Engineer: The target is a nuclear transport factor 2 family protein from the Terrabacteria group: MVINDFVSAMQSKDHEALAACFAEECRLFDYCPSVVKRQNSFLFGRNAIEMYYHNKFMFGGFGMLDPRVVNERTVNFYADYNGTIIHALAQIENCTDGSCSLDDSLIRELVIRPA

The starting antibody Fv, with heavy (HC) and light (LC) chains each numbered sequentially, is: VH: QVQLQQSGGGLVQPGGSMKIFCAASGFKFSQTFMDWVRQSPEKGLEWVAEILVKALDYETYYAESVKGRFTITRDDSKSRMSLQMNSLRAEDTGIYYCSGDIRIIRYWGQGTTVTVSS VL: DIQLTQTPLSLPVSLGDQASISCRSSQSVLLGTWNTYLHWYLQKPGQSPKLLIYKVSNRASGVPDRFSGSGSGTDFTLKISSVEAEDLGVYFCSQDYTRLTFGGGTKLEIK

Co-folded model of the target and the binder:
Amino acid sequence: MVINDFVSAMQSKDHEALAACFAEECRLFDYCPSVVKRQNSFLFGRNAIEMYYHNKFMFGGFGMLDPRVVNERTVNFYADYNGTIIHALAQIENCTDGSCSLDDSLIRELVIRPA
Amino acid sequence: QVQLQQSGGGLVQPGGSMKIFCAASGFKFSQTFMDWVRQSPEKGLEWVAEILVKALDYETYYAESVKGRFTITRDDSKSRMSLQMNSLRAEDTGIYYCSGDIRIIRYWGQGTTVTVSS
Amino acid sequence: DIQLTQTPLSLPVSLGDQASISCRSSQSVLLGTWNTYLHWYLQKPGQSPKLLIYKVSNRASGVPDRFSGSGSGTDFTLKISSVEAEDLGVYFCSQDYTRLTFGGGTKLEIK
């Protein structure tokens, strides 16, 4: 399940492995930054997501703590922003119509929000 | 300090109904997935039901052995969880624990005995 | 559901002995590279389970260092380096990688 690969990449802080979980034409809606007085991020495309997480891991002090996969589409976790801990949910939508080339399990949409 | 205080329970006839309760304090109950786990000599520790949080629409899950007979609910404003048990059977006899997972650390209530006897 | 198989079911010991308890899972409980959701509890008569070890090898607060956990894949072990009287009771492994399940228990008792 791609959600396990997503969690693994997040915990490894591996922006390349993380980007590999996504379809080339994908979307990210990250609503957690506003809780720590930063701008929320709405991104389109695998490369934008890769750069976003590269910057979060390298410069943002970001980490995923204590993840729990609730089902194949949802992970409950704690977002660490330089020691400020936020309870968060990540929900994915897979490619279901073959639009992701050879791998319909890739993430087409990711929504991350405070819980 | 995390506390899970249980109440209710007792003796009930087969086919009867009972409701048991769990009152929580010392943590953010509304952000915590909550479970019921029961224990009997025959089956040991057996997961019964789980209720998620508001952000996941309070979704519920049940063990196959209790599905359709038991209903888990929560009231976040009172930090309280309940288990309504209907159509009780002798095999439902046991000690019922409420349980919550707080950042991988699982806390347990003191247990409530439910005895289903004819 | 993930089945957990504990061995032995009963473990008679003398005080001061080393004790070893095994738990085998029917499938992996590893999430990613770091998170193995395999835990150990001690239950004394008339009490609820008490967490000893979480995520294979991490001791819960207040748990003495004579308790240690290890394992990987589907095979896990709880060890007690020198059994004391307060360690007697029933030990359970548990997983919550998926739907919460428990091992059948191991009764640690005096010979």
């Amino acid at each position: 399940m791609v959600i396990n690969d997503f969690v693994s990449a997040m915990q490894s802080k591996d922006h390349e492995a993380l980007a590999a979980c996504f379809a080339e034409e994908c979307r990210l809606f990250d609503y957690c930054p506003s809780v720590v007085k930063r701008q929320n991020s709405f991104l389109f495309g695998r490369n934008a997501i890769e750069m976003y997480y590269h910057n979060k891991f390298m410069f943002g002090g970001f980490g995923m703590l204590d993840p729990r996969v609730v089902n194949e589409r949802t992970v409950n976790f704690y977002a660490d922003y330089n020691g400020t801990i936020i309870h968060a949910l990540a929900q994915i939508e897979n490619c279901t119509d073959g639009s992701c080339s050879l791998d319909d399990s890739l993430i087409r949409e990711l929504v991350i929000r405070p819980a | 300090q995390v506390q899970l205080q249980q109440s209710g329970g007792g003796l009930v006839q087969p086919g009867g109904s009972m409701k048991i309760f769990c009152a929580a304090s010392g943590f953010k109950f509304s952000q915590t997935f909550m479970d019921w786990v029961r224990q009997s000599p025959e089956k040991g520790l057996e997961w019964v039901a789980e209720i998620l949080v508001k952000a996941l629409d309070y979704e519920t899950y049940y063990a196959e052995s209790v599905k359709g007979r038991f209903t888990i609910t929560r009231d976040d404003s009172k930090s309280r969880m309940s288990l309504q048990m209907n159509s009780l059977r002798a095999e439902d006899t046991g000690i019922y624990y409420c349980s919550g997972d707080i950042r991988i650390i699982r806390y347990w209530g003191q247990g409530t005995t439910v005895t289903v006897s004819s | 559901d993930i089945q957990l198989t504990q061995t032995p079911l009963s473990l008679p010991v003398s005080l001061g002995d080393q004790a070893s308890i095994s738990c085998r899972s029917s499938q992996s409980v590893l999430l990613g590279t770091w998170n193995t959701y395999l835990h150990w509890y001690l239950q004394k008569p008339g009490q609820s389970p008490k967490l000893l070890i979480y995520k294979v090898s991490n001791r819960a607060s207040g748990v003495p260092d004579r308790f240690s956990g290890s394992g990987s894949g589907t095979d896990f072990t709880l060890k007690i380096s020198s059994v004391e009287a307060e360690d007697l009771g029933v030990y359970f492994c548990s997983q919550d990688y998926t739907r919460l399940t428990f091992g059948g228990g191991t009764k640690l008792e005096i010979k």

Analyst: All structures and effects on binding here are computed predictions, not measurements.

Engineer: Is HC E50W/L52N/R103K deleterious to binding?

Analyst: Yes, it is predicted to be deleterious, so the starting design remains our reference. There, HC E50 forms a salt bridge with target R68, HC L52 grazes target V70, and HC R103 pairs with target D66 while lying against Y78. The variant has no reliable pose. Losing the acid beside target R68 may hurt, but the replacements cannot be judged separately.

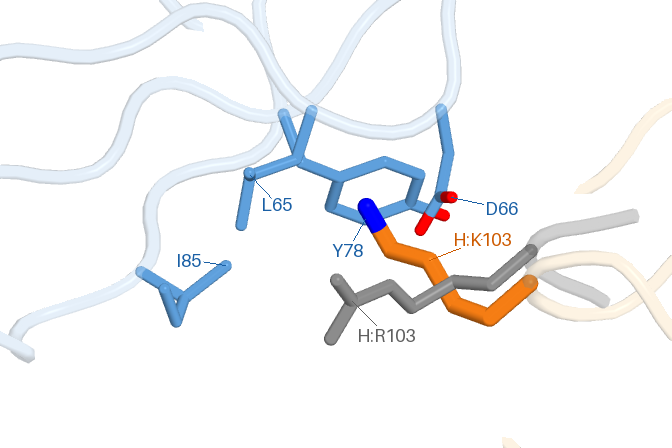
HC R103K, overlaid on the reference pose near target D66 and Y78, with the old side chain gray, the new one orange and target residues blue. Here and below, any dashes link polar atoms that lie close in one sampled model; the text follows the consensus of the predictions, so the two can differ.

Engineer: Will the target be bound less tightly after HC A55T/D101E?

Analyst: No, more tightly, by prediction, and this becomes the reference. HC A55 touches target A115 and hydrogen-bonds through its backbone to R113; the threonine instead rests against target L89. HC E101 keeps the aspartate's salt bridge to target R68 and adds packing against it, plausibly through its longer reach. HC L56 loses contact with target V70.

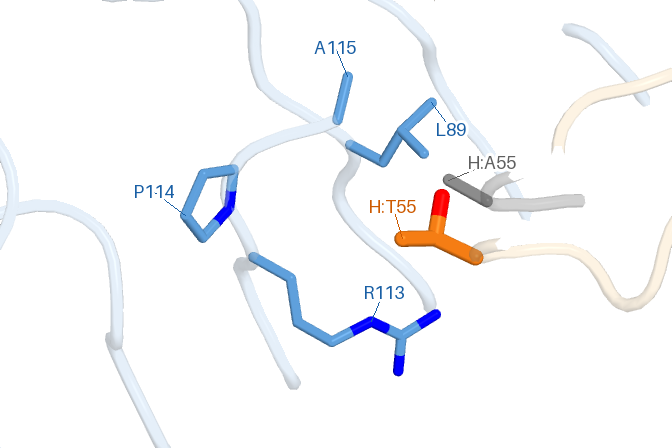
HC A55T beside target L89, R113 and A115.

Engineer: Is binding enhanced by HC F33Y with LC N35V/Y97W?

Analyst: No, predicted binding is greatly diminished. In the reference, HC F33 sits against target V70 and N76, LC N35 hydrogen-bonds to target Q11 and touches P67, and LC Y97 brushes target N4 and V69. The variant cannot be placed confidently, leaving the cause open.

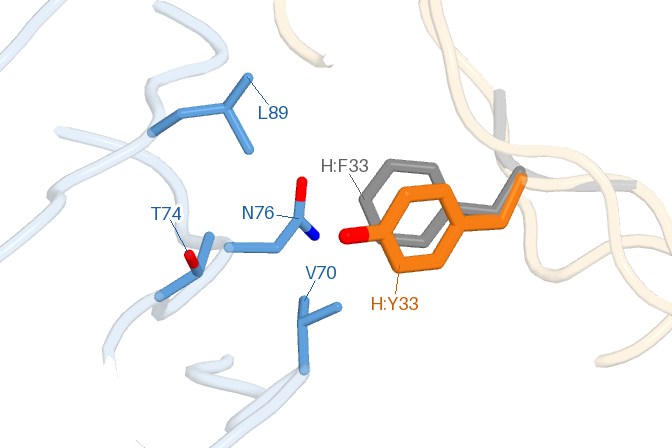
HC F33Y, overlaid on the reference pose near target V70 and N76.

Engineer: Judge HC I102N with LC Y37F: does binding drop?

Analyst: Yes, modelled binding drops sharply. HC I102 only skims target Y78, while LC Y37 hydrogen-bonds to the backbone of target P67. Phenylalanine lacks the hydroxyl for that bond, a possible cause, though there is no dependable pose to confirm it.

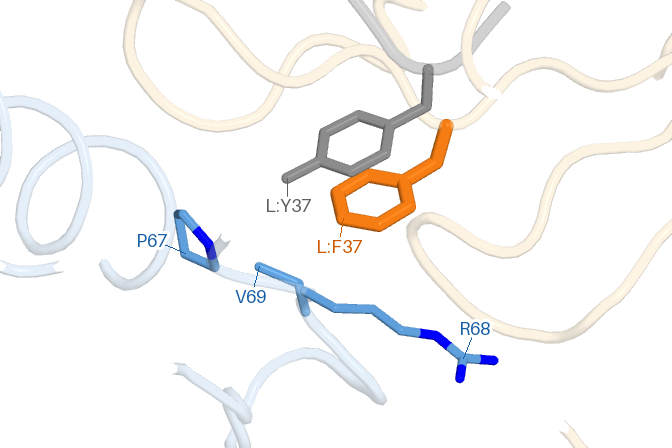
LC Y37F beside target P67, R68 and V69.

Engineer: Is HC V53I with LC Y37R deleterious?

Analyst: No, it is predicted to be highly advantageous and becomes the reference. HC V53 hardly reaches target L89, whereas the larger isoleucine packs against target A115. LC R37 preserves the bond to target P67's backbone and lies along R68, despite their like charges. HC E50 regains a salt bridge to target R68, perhaps offsetting that repulsion, and HC Y61 gains a hydrogen bond to target N71. LC N35 switches its bond from target Q11 to the P67 backbone. Either replacement could account for the gain.

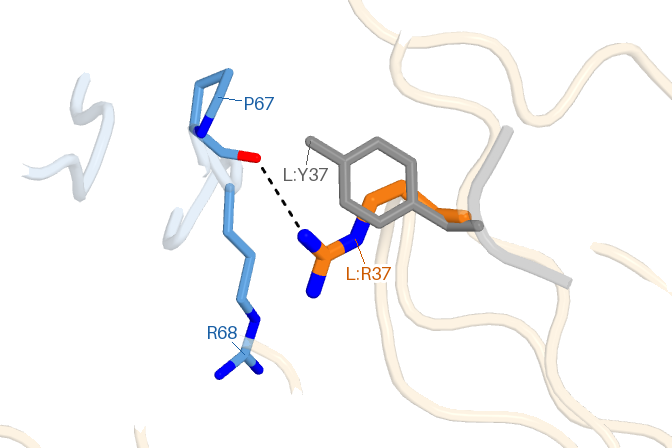
LC Y37R beside target P67 and R68.

Engineer: Will the target be bound less tightly after HC F33Y/T55F with LC G32S?

Analyst: Yes, far less tightly in the prediction, with no trustworthy pose. Besides altering HC F33, this round replaces HC T55, now nestled against target L89, R113 and A115, and LC G32, whose backbone bonds to target N4. Larger side chains may fit these places poorly.

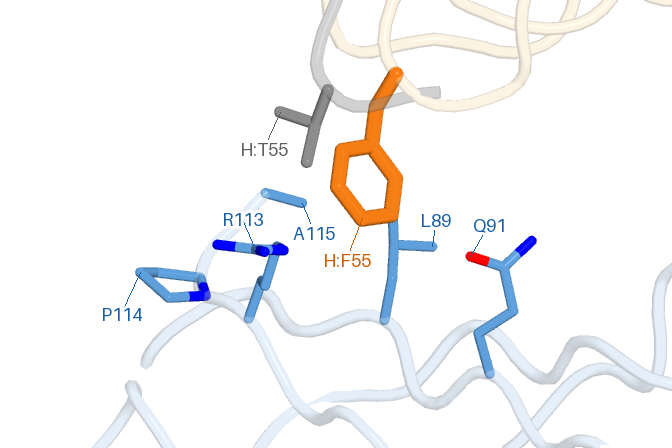
HC T55F beside target L89, R113 and A115.

Engineer: Is binding enhanced by HC F33Y with LC V56A?

Analyst: No, computed binding is much diminished. The tyrosine still meets target V70 and N76, but HC Y61 loses its bond to target N71. LC position 56 makes no stable target contact before or after. Since every round containing HC F33Y has fared badly, the added hydroxyl is suspect, although an indirect effect of LC V56A remains possible.

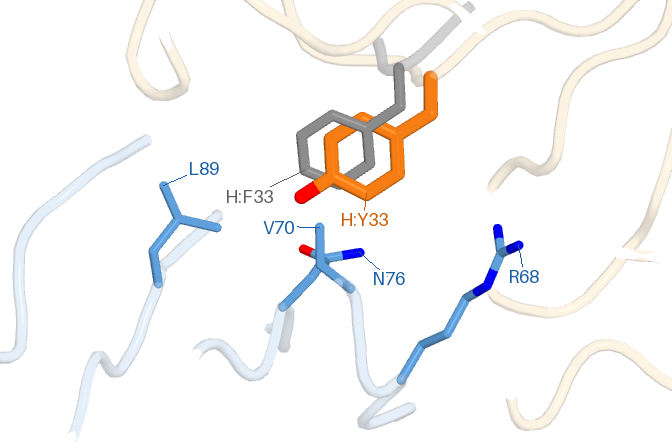
HC F33Y beside target R68, V70, N76 and L89.

Engineer: Judge LC T33D/R37V: does binding drop?

Analyst: Yes, it is predicted to drop steeply. LC T33 hydrogen-bonds to target S8, and LC R37 engages target P67 and R68; neither new residue holds a contact. Valine is short and has no side-chain hydrogen-bond donor, which may matter here. LC Y97 gains contacts with target V7 and V69, apparently too little to compensate.

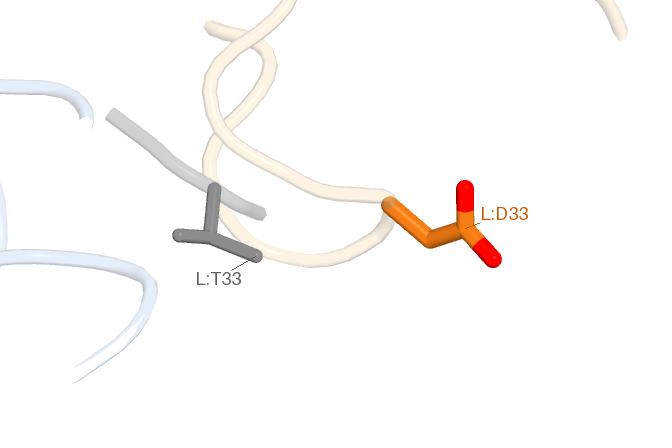
LC T33D, with the reference binder overlaid on the variant's pose and no target residue close enough to draw.

Engineer: Is HC I53A with LC L31F deleterious?

Analyst: Yes, it is expected to be severely deleterious. HC I53 touches target A115, and LC L31 fits among target V7, P67, R68 and V69. Alanine may fall short and phenylalanine may crowd its neighbours, but the variant's placement is too uncertain to tell.

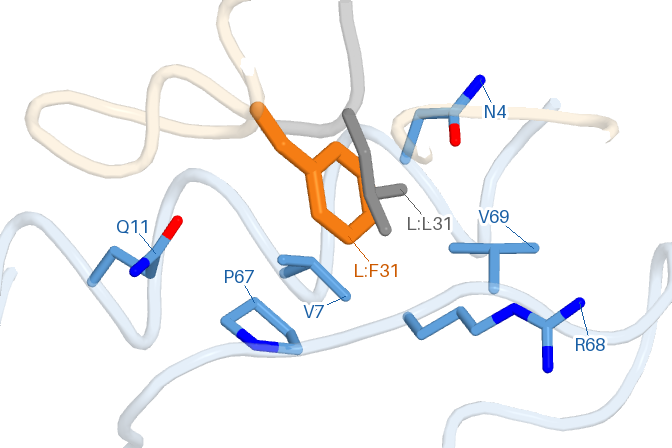
LC L31F among target V7, P67, R68 and V69.

Engineer: Will the target be bound less tightly after HC E101D/R103G with LC L31Y?

Analyst: Yes, much less tightly, as modelled. Both HC positions lose their contacts, including the salt bridges to target R68 and D66. The binder adopts a different pose, with LC Y31 against target Y31, V111 and R113 instead of the leucine's patch. Aspartate at HC 101 does reach target R68 in the starting design, so its shortness alone seems an unlikely explanation.

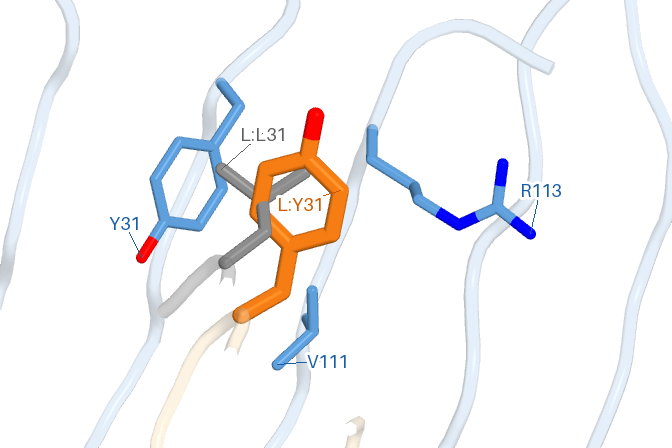
LC L31Y near target Y31, V111 and R113, with the reference binder overlaid on the variant's pose.

Engineer: Is binding enhanced by HC Q31D/R103K?

Analyst: No, predicted binding is strongly diminished, and no pose is convincing. HC Q31 only grazes target H87 and A115, whereas HC R103 engages target D66 and Y78. Lysine keeps the charge but lacks arginine's flat guanidinium group, which may suit an acid beside an aromatic ring. The new acid at HC 31 could also contribute.

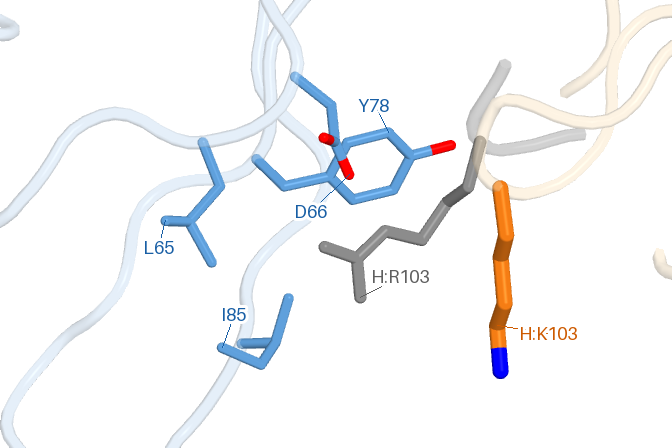
HC R103K, overlaid on the reference pose near target D66 and Y78.

Engineer: Judge LC L30F/N35I/D96G: does binding drop?

Analyst: No, computed binding climbs, making this the reference. The new residues do not explain it directly: LC 30 loses its backbone bond to target N4, LC 35 lets go of target P67, and LC 96 still only brushes target R68. The benefit may come from new hydrogen bonds elsewhere, all involving backbone: HC R103 to target Y78, LC R37 to target D66, and LC Y97 to target V69. Target R68 loses its salt bridge with HC E101, but also its closeness to the positive HC R106.

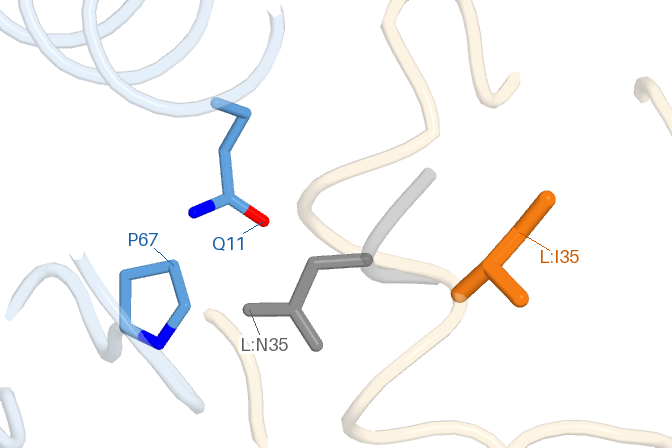
LC N35I near target Q11 and P67.

Engineer: Is HC F33R with LC L31S deleterious?

Analyst: Yes, the prediction is strongly deleterious. HC F33 covers target V70 and N76, and LC L31 now rests on target S8. Both replacements trade hydrophobic packing groups for polar ones, a plausible cost, though the variant yields no credible pose.

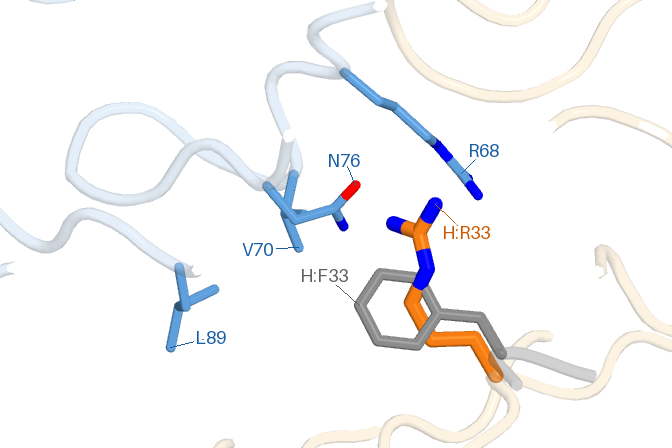
HC F33R beside target R68, V70 and N76.

Engineer: Will the target be bound less tightly after HC L56N/R103Y?

Analyst: Yes, it is expected to be bound far less tightly. HC 56 exchanges packing against target T74 and L89 for a hydrogen bond to N76. HC Y103 still touches target Y78 but loses the backbone bond there and the salt bridge to D66. The new polar contact seemingly cannot repay those losses.

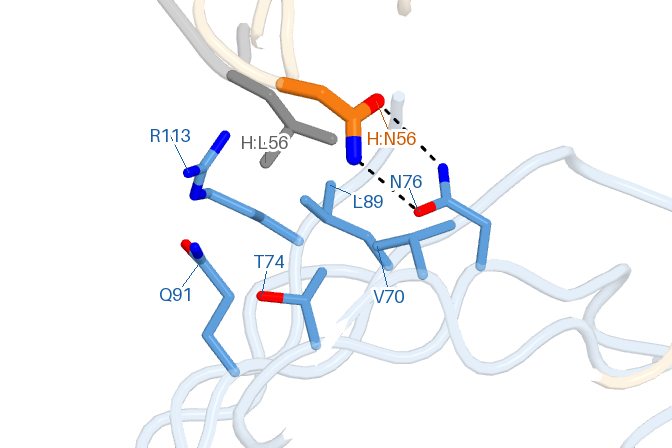
HC L56N beside target T74, N76 and L89.

Engineer: Which design is best overall?

Analyst: The one carrying HC V53I/A55T/D101E and LC L30F/N35I/Y37R/D96G. It has a confidently modelled interface and far better predicted binding than the start: VH: QVQLQQSGGGLVQPGGSMKIFCAASGFKFSQTFMDWVRQSPEKGLEWVAEILIKTLDYETYYAESVKGRFTITRDDSKSRMSLQMNSLRAEDTGIYYCSGEIRIIRYWGQGTTVTVSS VL: DIQLTQTPLSLPVSLGDQASISCRSSQSVFLGTWITRLHWYLQKPGQSPKLLIYKVSNRASGVPDRFSGSGSGTDFTLKISSVEAEDLGVYFCSQGYTRLTFGGGTKLEIK

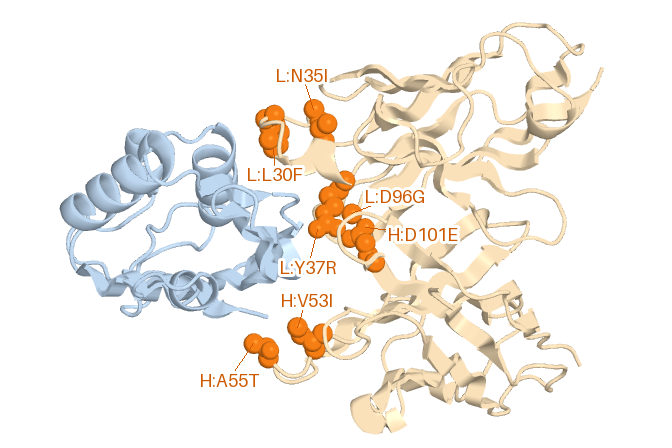
The final complex, with the target pale blue, the binder pale orange and side chains that differ from the start as orange spheres.

Engineer: What does this target want from a binder?

Analyst: The predictions favor complementary charges: HC R103 and LC K55 for target D66, and HC E50 for target R68. They favor hydrogen bonds to the target's backbone, from LC R37 to D66 and P67 and from LC Y97's backbone to V69, with HC Y61 bonding to target N71. They also favor nonpolar packing over target V70, T74, L89 and A115, supplied by HC F33, L52, I53 and L56 alongside the compact T55.

They disfavor variants with tyrosine or arginine at HC 33, lysine, glycine or tyrosine at HC 103, an aromatic residue or serine at LC 31, or a side chain unable to donate a hydrogen bond at LC 37. Every round combines replacements, so each preference remains an inference.